Designing a minibinder against MutT

A loop phenylalanine stands out in the binding site on the DNA mismatch repair protein MutT from Actinomycetes, offering a nonpolar ring among many charged side chains. Elsewhere the site has a helix bearing several glutamates and a strand with a run of glycines. Here a minibinder of 74 residues is altered step by step against this target. All structures and binding outcomes are predictions, with no laboratory measurement behind them.

Target sequence: MDIRVAAYGVIVDNDRILLAHWNEGGRSGWTLPGGGIDPGEDPVDAVVREIAEETGYEAVAGDLLGIDSHIVPAEARFVEDAGPLHALRIVYRASVVGGTLTNELDGTTDEARWFPLHSIPSRRVELVNVALGMAGLA

Starting binder sequence: DDDEDEEFDEAAFDDLVEKYLREAEREFAGRRDSARRRRLVRRLARRYARRAYFRGRPERRAILRAFLNAVRRV

Here is the predicted structure of the unmutated complex.
């Protein structure tokens, strides 16, 4: 079983949470800022890097909220003949300390947006629900 | 969980990105390796993997080739 590690941020300010959007071919949804850790990179640094890339904000990581295991079944993987993927998902609380919200320009894609905690979009990945639970917000 | 119609899985997406990064390492072995180049290639891998995520196998192969062509110019 392959193992991969990723780091994500729960960023809440004034009862709003910052989410990142994916959009492709009429499908869309919201997820947490974050992603896979680069070789040799601390998880704290990974989440800060990903927030900057996806939102334009400079952030600092605060409390570790939790670590979660997610299994991607072998048939859902894009690697032929691979076994299941064990994703270790490290979730931090993070805070914006600089920058301005900017969408990553790429023609197909990414938007970051603040949502009131009471009206988080229903089109969201399961990770968002896990992280809200870790943060005591769900 | 919530909206099952989306089926986007961040872990599966990161796995696809890693696959693209490995393909680039394999294709361009011996190229100068710098932190700037690694960041640019990673950014490309994410962009192309996002395009590929909901595609069938033939389209994903075509997108991988386009990714590798883009990396060649970095």

The binder's first helix lies against the target's strands, its second offers arginines to the target's acidic residues, and binder L16, Y53 and R60 gather around that phenylalanine, target F78. Each mutant is made from the working design, the best binder so far, and compared with it.

The first mutant combines E10Q and R50Y. Binder E10, in the first helix, hydrogen-bonds to target T31 and touches target L127, while R50, in the second, forms a salt bridge with target D110. Predicted binding is far weaker. The mutant cannot be placed reliably, so its contacts are unknown. Either lost charge could matter, and the pair does not tell us which.

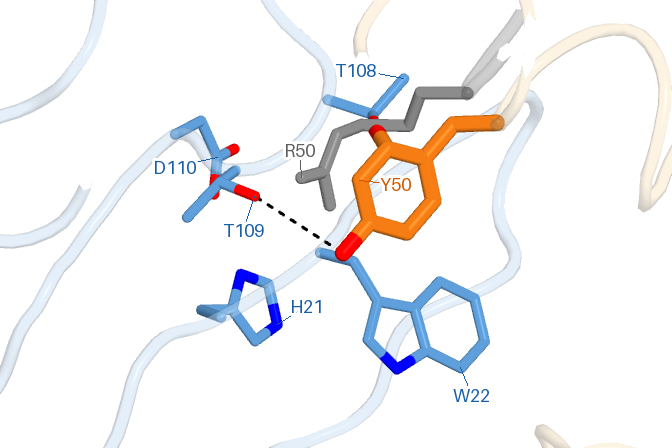
R50Y with target W22, T108 and D110, showing the old side chain in gray, the new one in orange and target residues in blue. Here and below, any dashes link polar atoms that lie close in one sampled model; some don't hold up in repeat predictions, and the text doesn't count them.

F54E changes a binder loop residue that rests against target W22 and R27. The mutant is inferior by the score, and its position on the target is again uncertain. A phenyl ring can lie against both tryptophan and the flat end of arginine, and glutamate is probably a poor substitute for that surface.

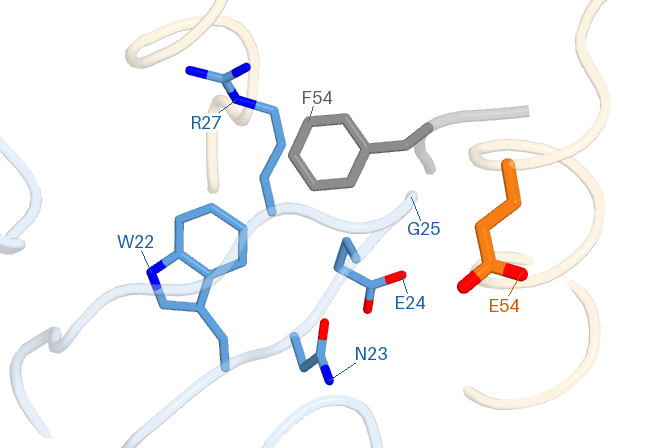
F54E beside target W22, E24 and R27.

E6R reverses a charge in the binder's acidic opening loop, where E6 only grazes target R27. The modelled interface improves greatly, and this becomes the working design. The backbone of R6 hydrogen-bonds to target R27, and the residue also bonds to the backbone of target A76 and lies against target F78. Arginine's reach seems to tie the loop to separate parts of the site, outweighing some lost packing between binder D15 and target R4.

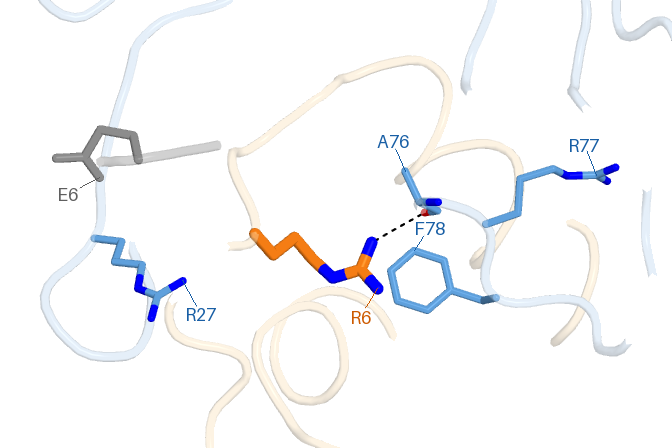
E6R with target R27, A76 and F78, the old binder overlaid on the new pose.

L16A shortens the first-helix leucine that leans on target F78. Predicted binding is weaker. Alanine still touches the ring, and binder K19 and Y20 now do too, but R6 loses its contacts with target A76 and F78. Leucine's bulk may help organize the packing around this loop.

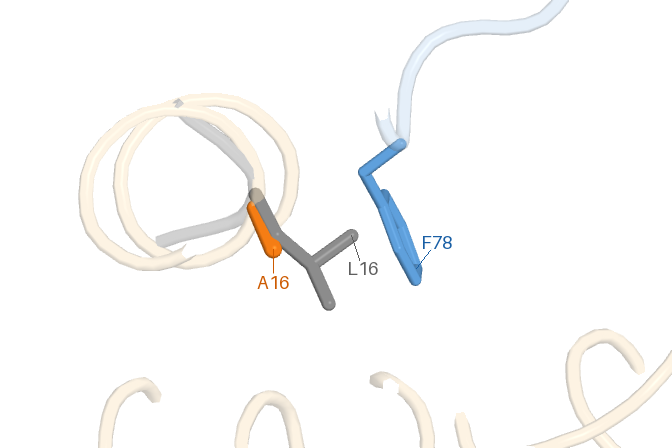
L16A against target F78.

R46E alters a second-helix arginine that forms salt bridges with target E50 and E54. The modelled interface deteriorates. The new glutamate touches target G107 and sits near target E50, E53 and E104, so repulsion has probably replaced attraction.

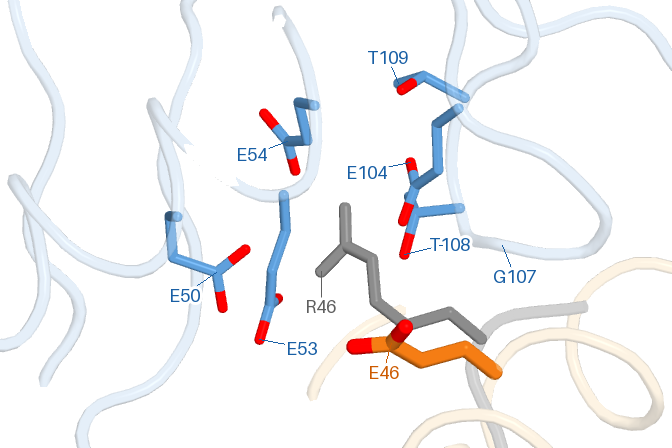
R46E among target E50, E53, E54 and E104.

R51A and L64I come together. Binder R51, in the second helix, brushes target E24, and L64, in the third, has no lasting contact with the target. By the score the mutant is about level, and the working design stays as it is. A51 also just reaches target E24, and I64 remains out of steady contact, suggesting that neither original side chain contributes much.

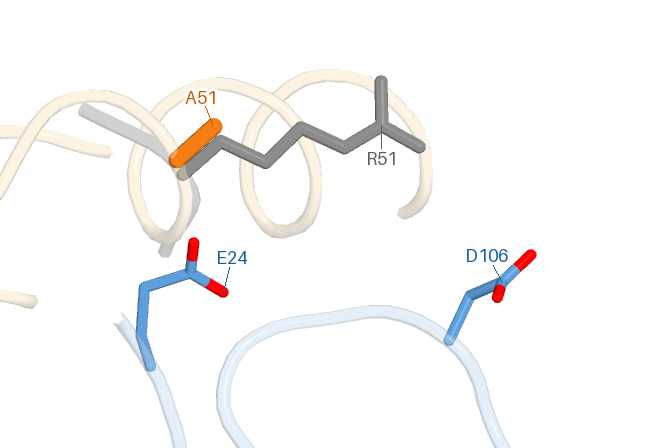
R51A near target E24 and D106.

The next mutant pairs R6E with R73S. Binder R6 engages target R27, A76 and F78, whereas R73, in the third helix, has no regular partner. Predicted binding is much weaker. E6 forms a salt bridge with target R27 but lacks the arginine's other contacts. Since E6R alone brought a large gain, undoing it is the likely cause, even with a salt bridge in exchange.

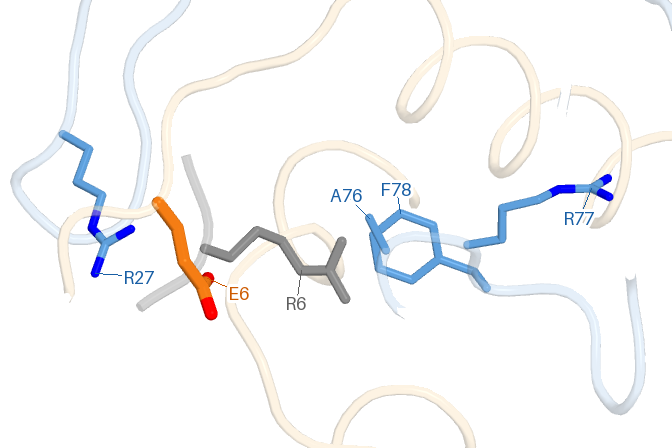
R6E with target R27, A76 and F78.

L16M, R43N and R61H make a change in each helix. Of the old residues, only L16 is in steady contact, with target F78. The result is far inferior by the score. Methionine still meets the ring, N43 skims target E53, H61 finds no partner, and binder K19 loses a hydrogen bond to the backbone of target F78. These modest differences do not readily explain so large a drop.

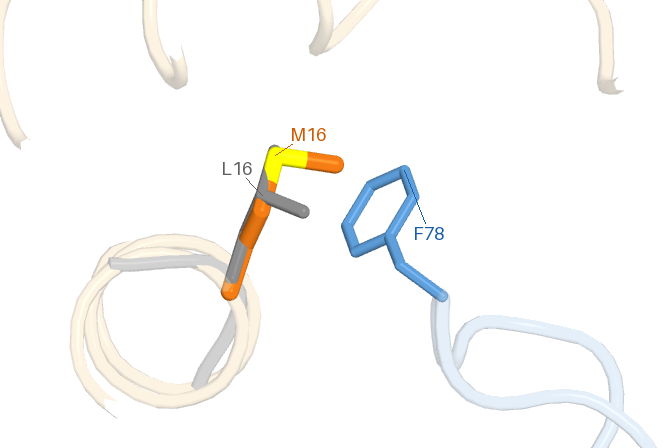
L16M beside target F78.

E10D and Y53M are tried jointly. In the working design, binder E10 touches target Y8 and L127 and pairs with target R89, while Y53, in the second helix, lies on target F78. The modelled interface deteriorates sharply. Both replacements keep those partners, and D10 adds a hydrogen bond to target Y8, so the contacts offer little explanation. The shorter acid or the missing aromatic ring could be responsible.

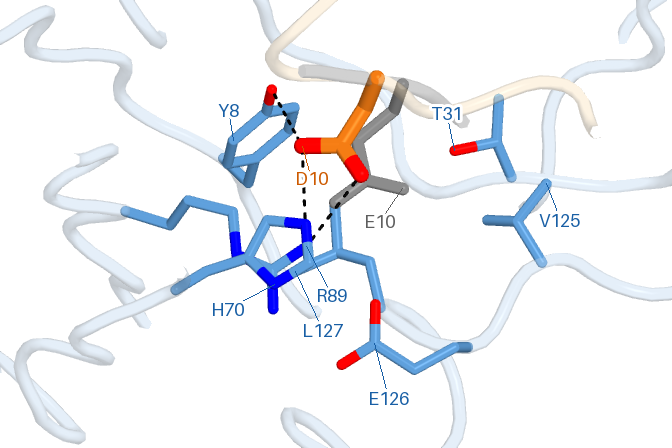
E10D with target Y8, R89 and L127.

Another mutant carries D14Q, E18G and R46K. In the first helix, D14 hydrogen-bonds to target Y8 and touches target G35, and E18 rests on target R4. Binder R46 pairs with target E50 and E54. Predicted binding is stronger, and all three changes are carried forward. Q14 hydrogen-bonds to the backbone of target G36, G18 makes no steady contact, and K46 bridges to target E50, E53 and E54. Binder E10 also trades its salt bridge with target R89 for a hydrogen bond to target T31. Glycines leave their backbone accessible to an amide, and lysine suits an acidic cluster, but no single change can be credited.

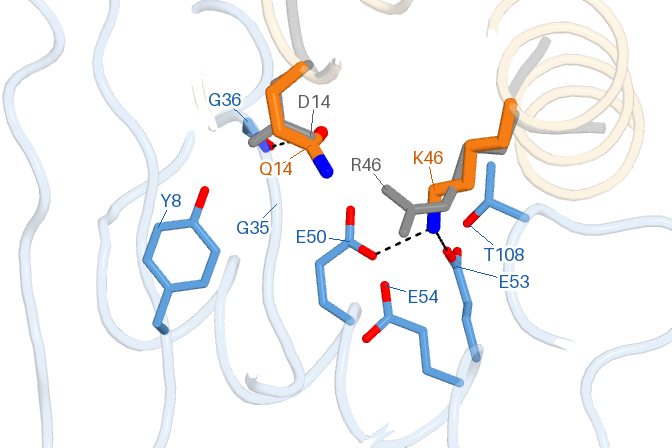
R46K and D14Q with target Y8, G35, G36, E50, E53 and E54.

A11V enlarges a first-helix alanine in light contact with target H70, V72, L85 and A87. By the score, the mutant is greatly inferior. Valine presses on all of these and on target R89, while binder E10 loses touch with target L127. The space probably fits only a small side chain, so the added contacts may reflect crowding.

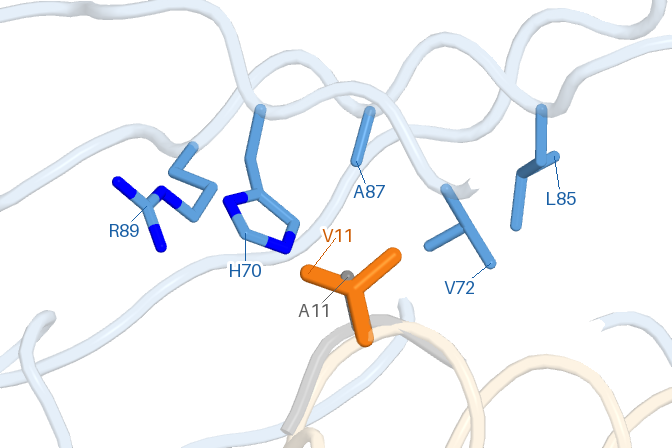
A11V among target H70, V72, L85, A87 and R89.

F8W and K19H arrive together. Binder F8, in the opening loop, sits against target W22 and V125, and K19, in the first helix, lightly touches target F78 and V79. The modelled interface improves, and both changes join the working design. W8 keeps the contact with target W22, though not V125, and H19 settles against target V79. Either ring may fit its nonpolar neighbor better, but their effects cannot be separated.

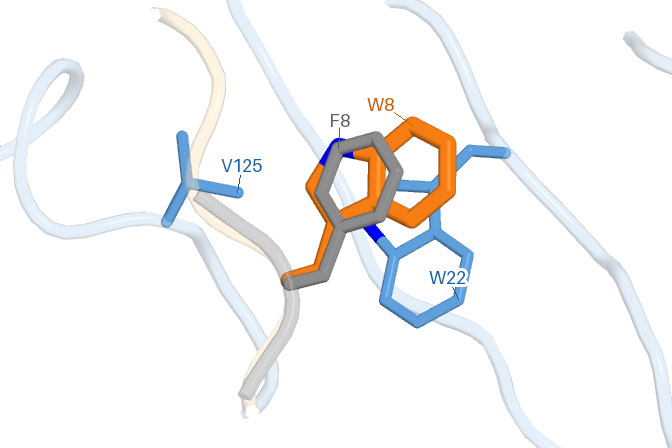
F8W with target W22 and V125.

R51E reverses the charge of the binder arginine that skims target E24. Predicted binding is weaker, although the contact remains just as slight. Because alanine was tolerated here, the likelier cause is the added negative charge near an acidic surface, rather than the loss of arginine.

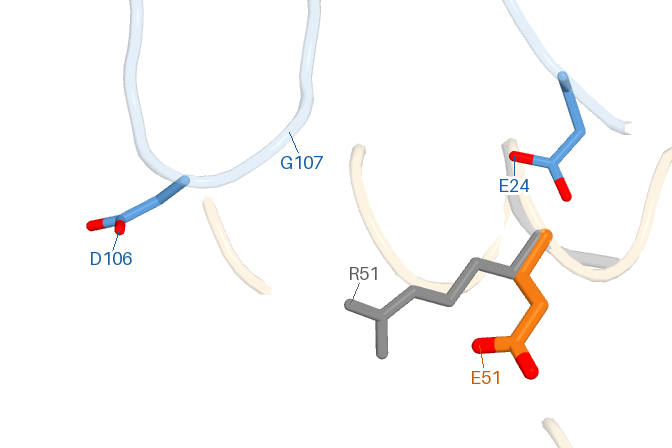
R51E near target E24, D106 and G107.

Q14I replaces the binder glutamine that lies on target G35 and bonds to the backbone of target G36. The modelled interface deteriorates severely. Isoleucine still touches G35, but its side chain cannot hydrogen-bond. Binder A12 also loses target V72, and R61 loses its salt bridge with target E80. A branched nonpolar residue seems ill suited to this exposed backbone.

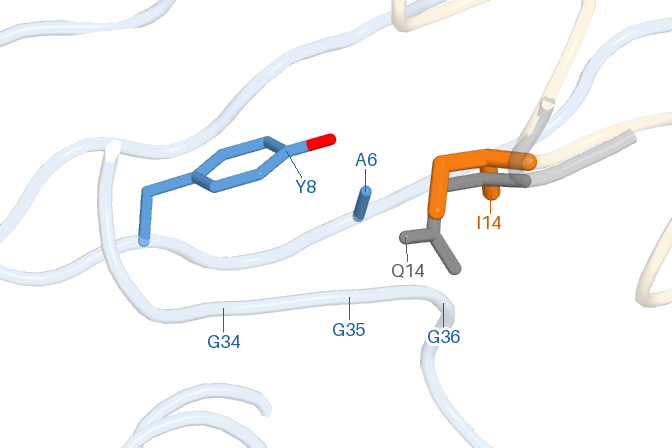
Q14I beside target Y8, G35 and G36.

D5A removes an acid from the binder's opening loop, at a position with no consistent target contact. The mutant is inferior by the score. A5 now touches target V125, while binder R6 lets go of target R27, A76 and F78. The loop apparently rearranges, which suggests that a residue outside the interface can matter by positioning its neighbor.

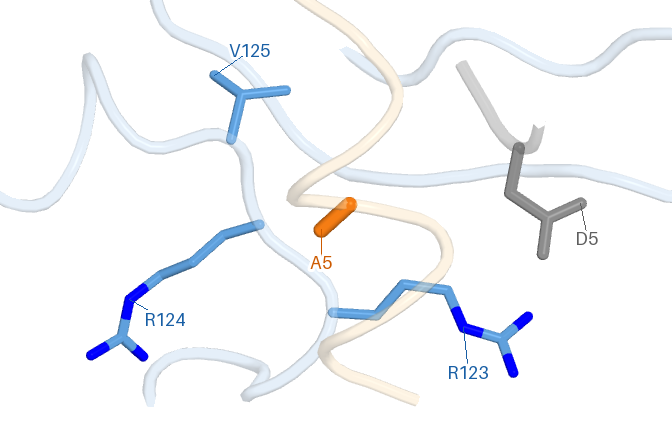
D5A near target R123, R124 and V125, the old binder overlaid on the new pose.

L16D, R50N and R51S are made at once. Binder L16 rests on target F78, R50 touches target E24 and pairs with target D110, and R51 grazes target E24. Predicted binding is far weaker. N50 hydrogen-bonds to target E24 and the backbone of target N23 but loses the salt bridge, D16 puts a charge against the phenyl ring, and S51 stays marginal. Burying an acid and losing a charge pair are both plausible costs.

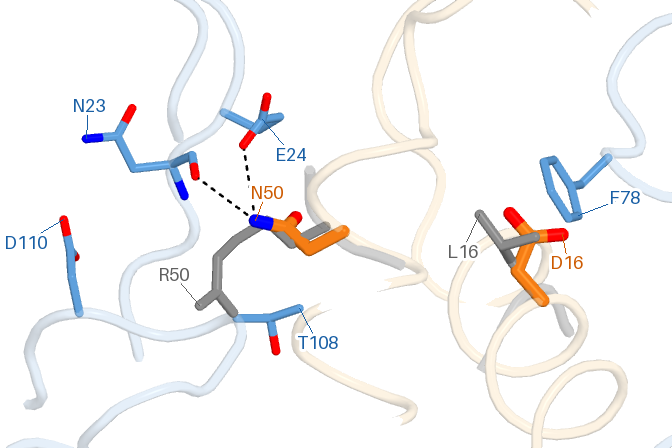
R50N and L16D with target N23, E24, F78 and D110.

E10A, R22K and K46R make up the next mutant. Binder E10 touches target Y8 and L127 and bonds to target T31, R22 in the first helix lies near the like-charged target R4, and K46 pairs with the target's glutamate cluster. The mutant is far inferior by the score. The binder shifts on the target, A10 scarcely reaches target Y8, and K22 has no steady partner. R46 keeps the lysine's salt bridges, so suspicion falls on E10A, though it is not tested alone.

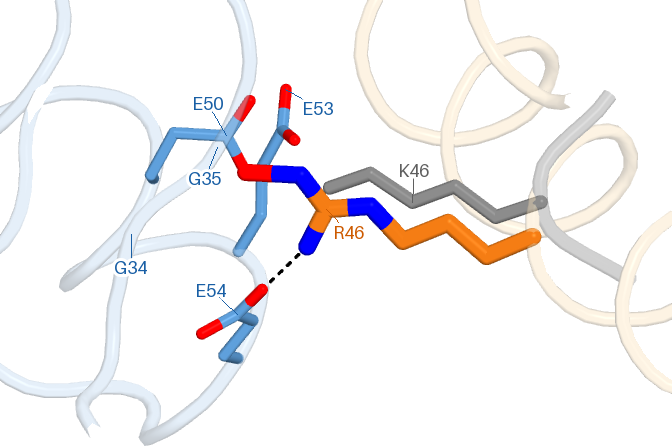
K46R with target E50, E53 and E54.

W8S, L16N and R51K change binder residues that respectively lie on target W22, rest on target F78 and brush target E24. The modelled interface deteriorates. S8 leaves W22 and only grazes target V125, N16 still meets the phenyl ring, and K51 sits more firmly on target E24. Binder R6 again loses its contacts. Reduced nonpolar packing and a displaced opening loop may both contribute.

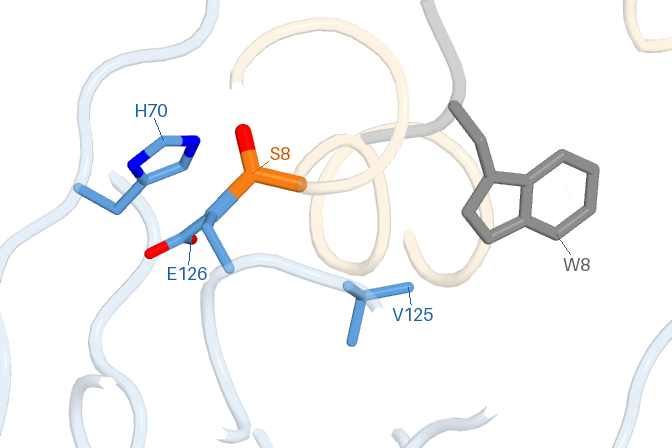
W8S near target H70, V125 and E126, the old binder overlaid on the new pose.

The best design overall carries E6R, F8W, D14Q, E18G, K19H and R46K. Its predicted binding is far stronger than that of the starting binder, and its interface is modelled with confidence.

Final binder sequence: DDDEDREWDEAAFQDLVGHYLREAEREFAGRRDSARRRRLVRRLAKRYARRAYFRGRPERRAILRAFLNAVRRV

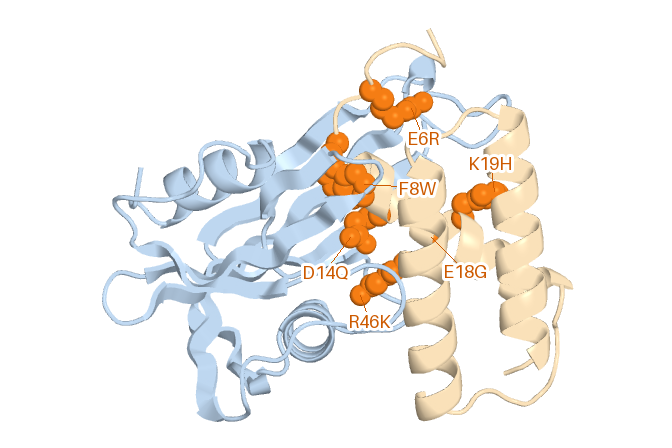
The whole final complex, with the target in pale blue, the binder in pale orange and the side chains that differ from the start as orange spheres.

Against this target, the predictions favor a binder that surrounds the loop bearing target F78. Arginine at binder position 6 has the clearest support, and leucine at 16 is preferred to alanine. Binder Y53 and H19 also pack against this loop, though neither is tested alone. Aspartate at 5 appears to keep R6 in place. Near target W22, the favored design has aromatic rings at binder positions 8 and 54.

Along the first helix, the predictions favor a small alanine at 11 and a hydrogen-bonding residue such as glutamine at 14. They probably also favor glutamate at 10, since every mutant replacing it fares far worse, always alongside other changes. The second helix is best kept positive where it faces the target's acids, with lysine or arginine at 46 and, less certainly, arginine at 50. The things to avoid are acids at binder positions 6, 46, 51 and 54, extra bulk at 11, a branched nonpolar side chain at 14, and changes that draw R6 away from the target.